# A helical minibinder against a GxxExxY protein from Hyphomicrobiales

The site on this GxxExxY protein from Hyphomicrobiales poses a problem of mixed chemistry. A loop rich in proline and methionine lies beside a helix carrying both hydrophobic and charged side chains, so a binder has to cover nonpolar surface without stranding polar groups. All structures and binding outcomes here are computed, and none has been tested at the bench.

Target sequence: MSEVQDIIRLLQSRRFSLTNEKKLQAEIEVELTAFGIEHEREYRLGAGSIIDFLVKDSIGAEIKLKGSKLNIFRQVERYTGFDEIKRLILVTNVPMGMPPLVNGKPVYVVNLAKAWL

Starting binder, 93 residues: HGESRAERRRRAEEDFFKFQDLYDEIMAIRAVLRANPGLSRRYVQRFREVLARYEELQFNGAENPEERFAEIQRRFDALRAEVERDLEEERRQ

In silico complex, binder last:
């Protein structure tokens, strides 16, 4: 079972507040810490790009609770362009599809809203 | 002469639109089935199988993504054609 799937299962096993990105970030950090999952918050990738989480030095995680589907994708595309990001998890409530590879990197969409389940 | 950064981004966005268009079409058929109980009874099992394959592509990594996408597209196209044909027949009656 992959490290990414463990993170995804954790995210799907908890009820998170979906009203505020900062609060959701804090709640996710609490769960990562509680399960002993190494991570860094607000990691600087360079060129002005900051990602919400870098997990186990290789898995980016970004939270998006609003915005257009295209703007969200553009952010995913930007992050997957950095060598530090080997895989990317998008945590969102926006009902959208995503190519499974962006810039050759696996991208996973975790939708926390029940409307699309 | 390699592809420029801007050209790579445009190609990535074209790929995104391909995946997003299929997702939107799947959701449109879901709406049709939810609004038509007889069609839902007839097609919901196949619809769920198509959606599950699409979701699996999103959650289980990218092994053979073009082949998997093409299979999802074929199954969905067949389903959509049957649903649309049944709707047209209802309108004629």
């Amino acid at each position: 079972m992959s490290e990414v799937q463990d993170i995804i299962r954790l995210l799907q096993s908890r009820r998170f507040s979906l009203t505020n990105e900062k609060k959701l970030q804090a709640e996710i950090e609490v769960e990562l810490t509680a399960f002993g999952i190494e991570h860094e918050r607000e990691y600087r990738l360079g060129a002005g790009s900051i990602i919400d989480f870098l997990v186990k030095d290789s898995i980016g995680a970004e939270i998006k609770l609003k915005g257009s589907k295209l703007n969200i994708f553009r952010q995913v595309e930007r992050y997957t362009g950095f060598d530090e990001i080997k895989r990317l998890i998008l945590v969102t409530n926006v009902p959208m599809g995503m190519p499974p590879l962006v810039n050759g990197k696996p991208v996973y969409v975790v939708n926390l809203a029940k409307a699309w389940l | 002469h390699g592809e420029s950064r801007a050209e790579r981004r445009r190609r990535a966005e074209e790929d995104f639109f391909k995946f997003q268009d299929l997702y939107d079409e799947i959701m449109a058929i879901r709406a049709v089935l939810r609004a038509n109980p007889g069609l839902s009874r007839r097609y919901v099992q196949r619809f769920r199988e198509v959606l599950a394959r699409y979701e699996e592509l999103q959650f289980n990594g990218a092994e053979n993504p073009e082949e998997r996408f093409a299979e999802i597209q074929r199954r969905f196209d067949a389903l959509r054609a049957e649903v649309e044909r049944d709707l047209e027949e209802e309108r004629r009656q």

The binder's first helix supplies most of the starting interface. Its F16 reaches the target's K69, L70, F73, M96 and P99, while its F19 and Y23 lie along the target loop from P95 to P100. At the edges, binder E13 and D24 pair with target R74 and K69. Each variant is built on, and compared with, the template, meaning the best design up to that point.

## The hydrophobic center and its borders

Predicted affinity for F16R+L57E+Q58L is severely compromised. The variant cannot be placed reliably on the target, so only the old contacts can guide us. Binder F16 bridges the target's helix and loop, and L57, on the second helix, rests against target P100. Putting charges at both nonpolar contacts is probably costly, though neither can be separated from the edit at the peripheral Q58.

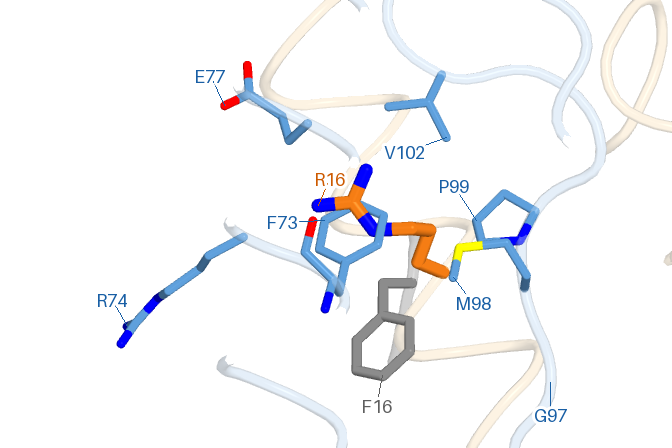
F16R, with the variant laid onto the earlier design's pose, near target F73, M98 and P99 (old side chain gray, new one orange, target residues blue). Only one of the repeated predictions is pictured each time, with dashes for its possible hydrogen bonds; the text counts only contacts that most of the models share.

R9Y+R30N+P65M leaves the modelled hold on the target looser. Each new side chain finds a partner: Y9 meets target E77, M65 meets P100, and N30 hydrogen-bonds to the backbone of A115 and L117 in the target's C-terminal tail. Binder E13 loses target F73, however, and binder F59 loses its backbone hydrogen bond to target Q5. The added contacts alone do not account for the decline.

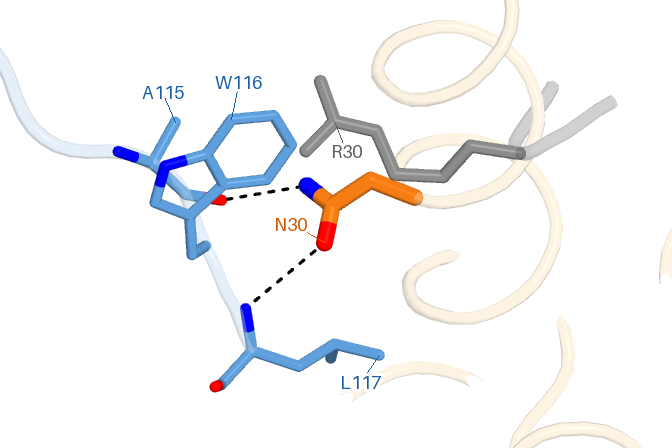
R30N beside target A115, W116 and L117.

For R9L+E13V, the computed verdict is an impaired binder. Binder E13 lies across target L70, F73 and R74 and forms a salt bridge with the arginine, whereas valine keeps only F73. L9 gains contact with target E77, but a hydrocarbon is unlikely to replace the lost polar interaction.

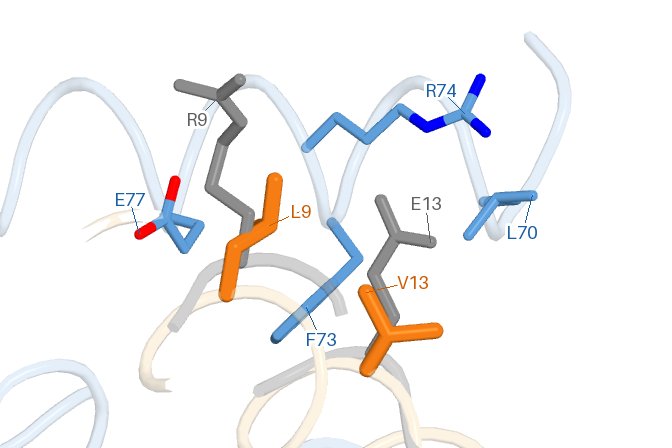
E13V and R9L facing target L70, F73, R74 and E77.

The E13I+F17M+L57H variant is predicted to bind far worse. Isoleucine only grazes target F73, and methionine gives up the contact that binder F17 makes with target L70, while H57 still reaches P100. Two neighboring points of support on the target helix go together, which plausibly explains the size of the drop.

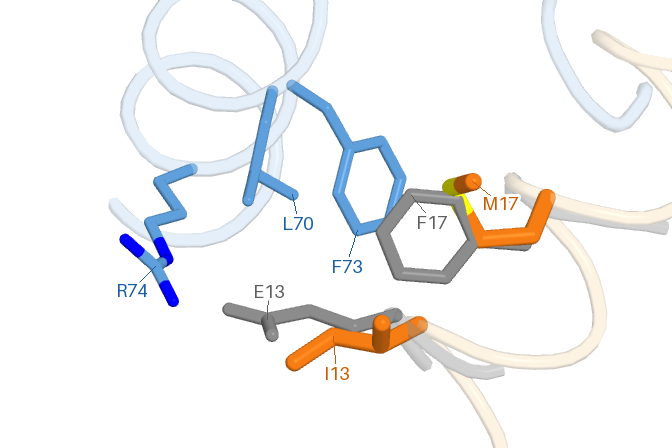
E13I and F17M opposite target L70, F73 and R74.

## The target's tail, loop and helix

Swapping in M27E+S40K+V44A should leave an equally good binder. None of the three original side chains engages the target consistently, and E27 does not do so here either. K40 reaches target L117, as do binder L33 and F47, while A44 just brushes it. These extra contacts with the tail bring no net advantage, and the edits are not kept.

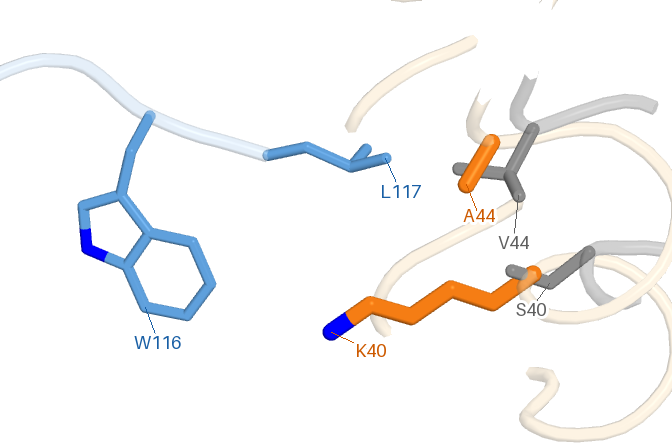
S40K and V44A near target W116 and L117.

Expected affinity for E13N+Y23D falls sharply, and no dependable arrangement of the complex emerges. The ring of binder Y23 covers target P95, M96 and G97, a mostly nonpolar stretch poorly suited to a short, charged aspartate. Asparagine at binder position 13 also removes the charge that pairs with target R74, so either edit could contribute.

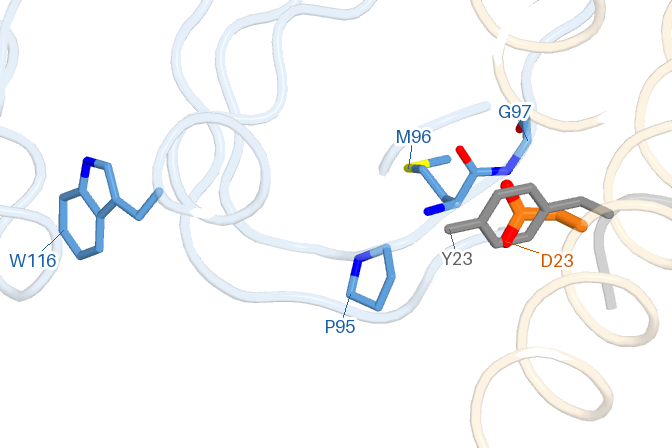
Y23D near target P95, M96, G97 and W116.

R9E+E13T+L57Y makes the predicted grip much looser, again leaving the binder's placement uncertain. E9 would bring negative charge near target E77, threonine cannot form the salt bridge with R74, and a bulky tyrosine replaces the leucine against P100. All are reasonable suspects, but none is isolated.

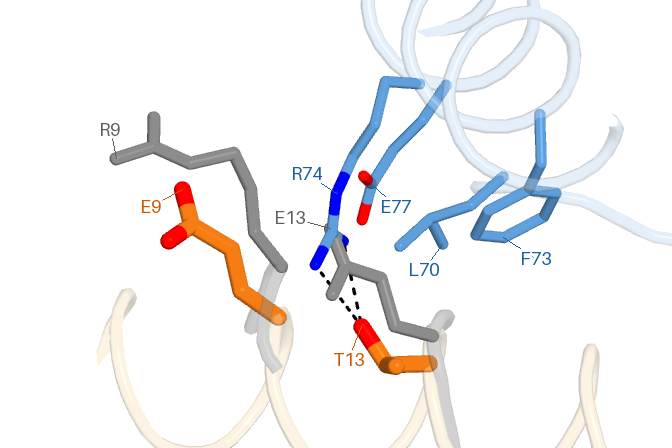
E13T and R9E near target L70, F73, R74 and E77.

The modelled verdict on F17L+Y54F+N60H is a greatly impaired binder. Leucine, like methionine before it, fails to hold target L70 from binder position 17. F54 loses the tyrosine's contact with target G97, H60 finds no regular partner, and binder D15 comes away from target P99. Even conservative substitutions can evidently break contacts that depend on reach and shape.

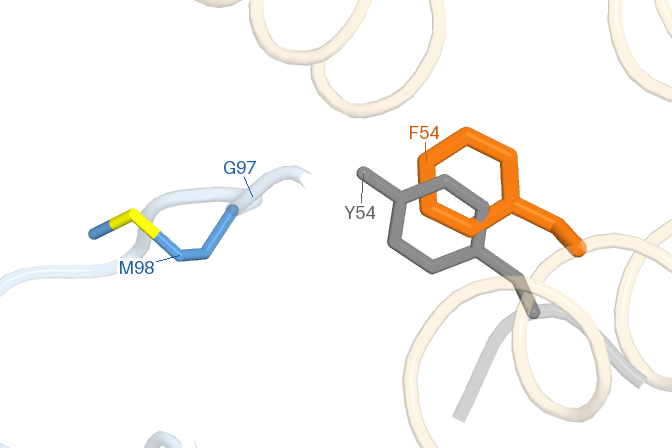
Y54F beside target G97 and M98.

The E13D+R30D+F59W variant is computed to bind worse. Aspartate preserves the salt bridge with target R74 but, being a methylene shorter, loses glutamate's contact with L70 and F73. D30 stays unengaged, and W59 retains the backbone hydrogen bond to target Q5. This suggests that side-chain length matters at binder position 13, although the other edits may share the cost.

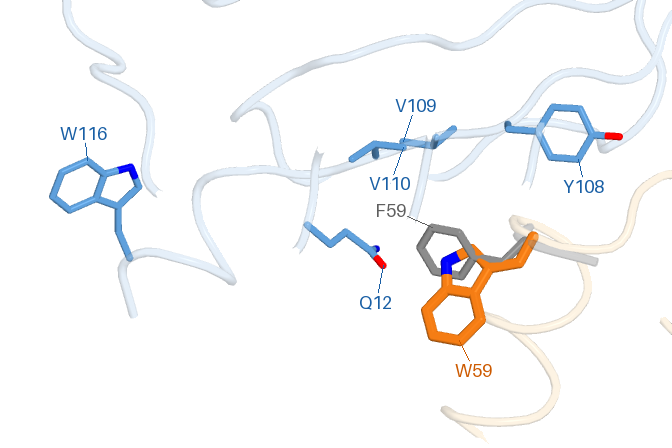
F59W near the target's Q12, Y108, V109, V110 and W116.

Introducing R5S+F19Q+Q58A is expected to give a far weaker binder, with no trustworthy model of the complex. Binder R5 and Q58 only skim the target, whereas F19 lies against its M98, P99 and P100. Proline rings make good partners for an aromatic face, so losing the phenylalanine is the likeliest cause.

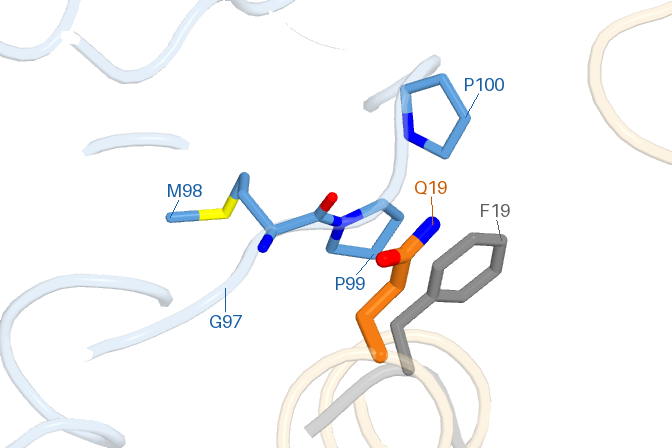
F19Q alongside target G97, M98, P99 and P100.

## Around the target's N103, K69 and W116

Predicted affinity for A12Q+Q20D is improved. Binder A12 touches target F73, while the longer glutamine hydrogen-bonds to both the side chain and backbone of N103. At binder position 20, aspartate gives up target M96 but keeps the hydrogen bond to the G97 backbone and adds a salt bridge with K69. Both edits supply complementary polar partners beside the hydrophobic center, and the pair becomes part of the template.

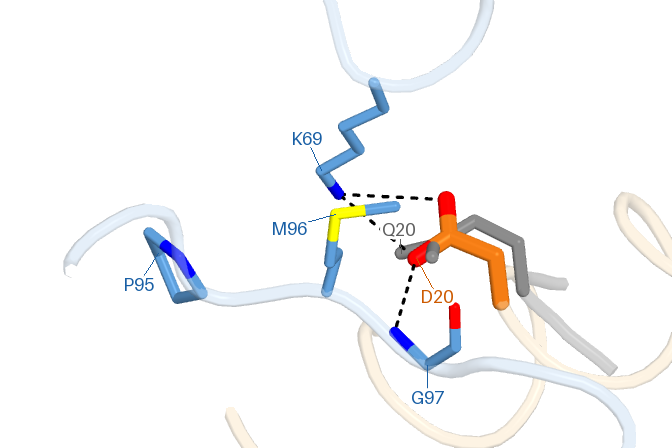
Q20D with target K69, P95, M96 and G97.

D15L+M27E+R30N tightens the modelled hold. Leucine offers target P99 a nonpolar neighbor in place of a carboxylate. E27 pairs with target K114 and lies against W116, while N30 meets W116 and hydrogen-bonds to the L117 backbone. Binder I26, L33 and F47 also close on the tail, though L57, F59 and A62 lose contacts elsewhere.

M27E and R30N each appeared earlier in variants that brought no gain, so the benefit may depend on their combination, on L15 or on the changed template. All three edits are carried forward.

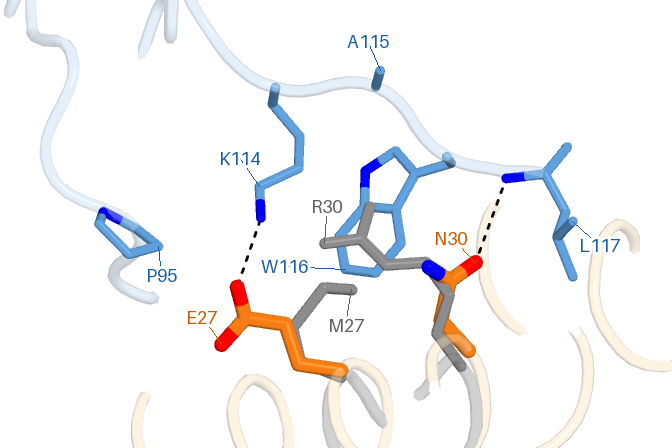
R30N and M27E with target P95, K114, A115, W116 and L117.

For D24S+I26M+P65I, the predicted verdict is an improved binder. Serine exchanges the salt bridge with target K69 for a hydrogen bond, perhaps affordable now that binder D20 pairs with that lysine. M26 maintains contact with target W116, and I65, on the third helix, settles against P100 and L101, where proline only grazes P100. Binder R9 also gains a salt bridge with target E77. The template takes all three edits, with the credit shared.

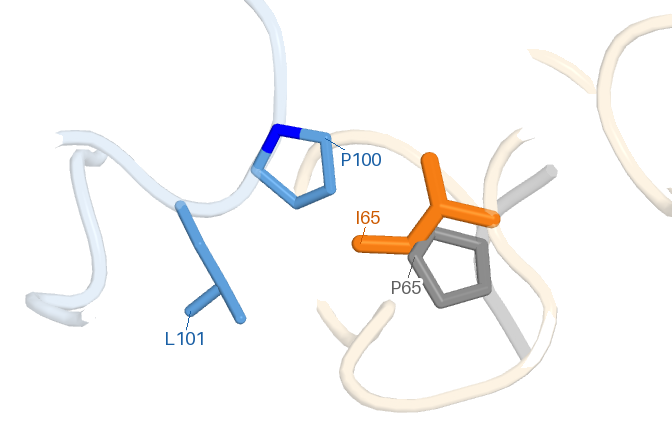
P65I against target P100 and L101.

## The charged edge and the target's strand

The E13R+F59A variant is predicted to bind about as well as the template. The target presents R74 and E77 side by side, so binder E13 pairs with one while sitting near the like charge of the other. Arginine reverses that arrangement and pairs with E77, which binder R9 relinquishes. Alanine loses most of the contact that binder F59 now makes with target I8 and Y108, without an evident net penalty.

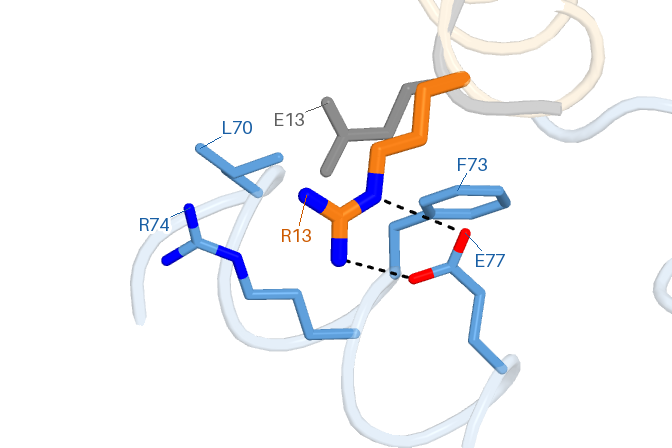
E13R facing target L70, F73, R74 and E77.

With R9K+E13R+A52G swapped in, the binder is expected to be equally good. This time R13 sits near target R74 without a salt bridge, K9 hardly reaches E77, and binder position 52 remains outside the interface. The contacts do not explain the tolerance, but they suggest that salt bridges on this edge are dispensable in the present template.

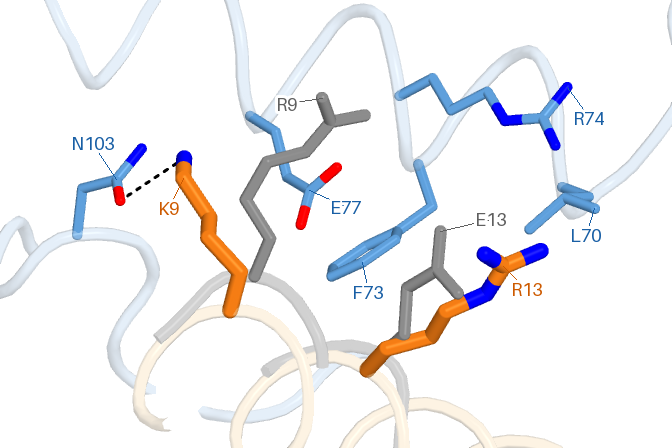
E13R and R9K near target L70, F73, R74, E77 and N103.

Computed affinity for Q12S+F19E+Y54W is heavily compromised. Serine is too short to keep the hydrogen bonds that binder Q12 makes with target E77 and N103. E19 touches target G97 and M98 but abandons P99 and P100, and W54 loses what is already a marginal contact. The first two edits are the probable causes, and a second polar replacement of F19 coinciding with a large drop strengthens the case for that ring.

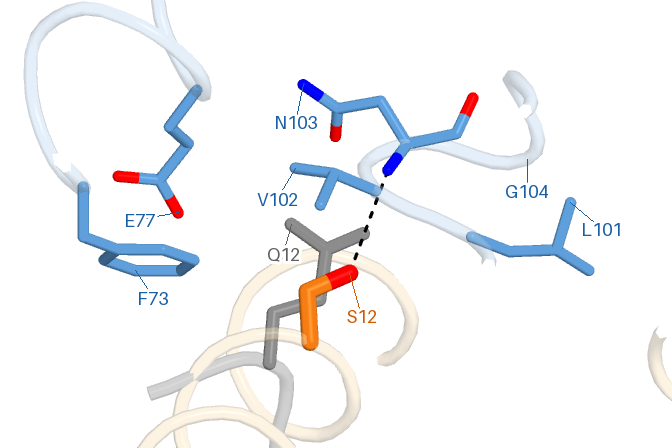
Q12S near target F73, E77 and the loop from L101 to G104.

E13R+R53K leaves the predicted hold as it was. Binder position 53 has no consistent contact, making this the cleanest look at R13, which lies against target F73 and pairs with E77 while binder Q12 loosens from N103. A long side chain of either charge seems acceptable at position 13, although the shorter ones were tried only in the starting design.

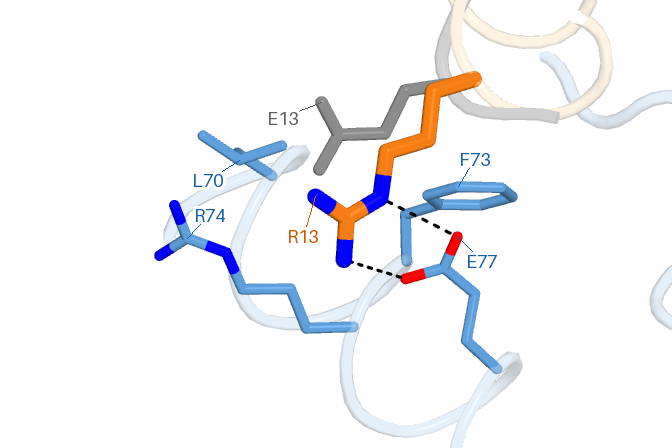
E13R beside target L70, F73, R74 and E77.

The modelled verdict on L33A+Q58S is an equivalent binder. A33 still reaches target L117. S58 preserves the glutamine's hydrogen bond to the backbone of target V107 and also touches P100 and Y108. The smaller side chains appear sufficient, but the template stays unchanged.

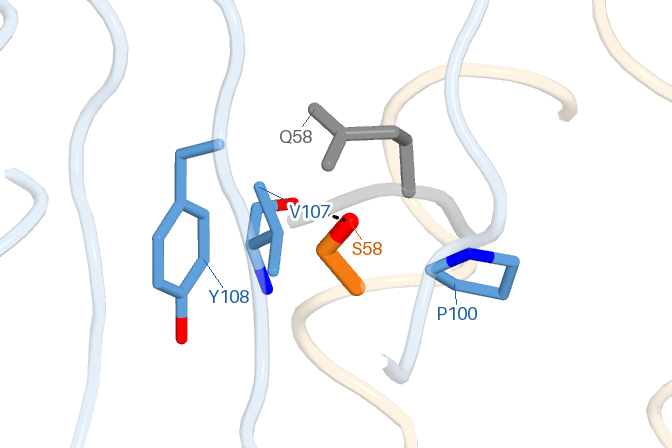
Q58S, with the old binder laid onto the new pose, near target P100, V107 and Y108.

## What the target asks of a binder

The best design combines A12Q+D15L+Q20D+D24S+I26M+M27E+R30N+P65I. It is predicted to bind far better than the start, and its interface is modelled with confidence.

Final binder: HGESRAERRRRQEELFFKFDDLYSEMEAINAVLRANPGLSRRYVQRFREVLARYEELQFNGAENIEERFAEIQRRFDALRAEVERDLEEERRQ

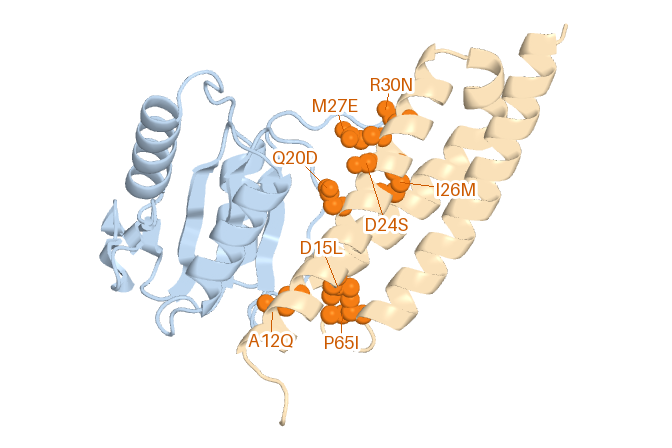
The whole final complex, with the target pale blue, the binder pale orange and side chains that differ from the start as orange spheres.

The predictions favor an aromatic core on the binder's first helix, with F16 bridging the target's helix and loop, F17 on L70, F19 on the M98 to P100 stretch, and Y23 over P95 to G97. Nonpolar side chains at binder positions 15 and 65 extend that cover over the target's prolines. Around the core, the models favor well-matched polar groups: glutamine at 12 for target N103, and aspartate at 20 with serine at 24 for K69. Binder M26, E27 and N30 gather around target W116, with the asparagine bonding to the tail's backbone. Because these edits arrived in groups, their individual worth remains an inference.

The predictions argue against polar or charged replacements for the core aromatics, nonaromatic residues at binder position 17, and short or branched side chains at 13, where glutamate and arginine both serve. Binder positions 33, 52, 53, 58 and 59 appear more forgiving, and extra peripheral contacts are not by themselves a sign of tighter predicted binding.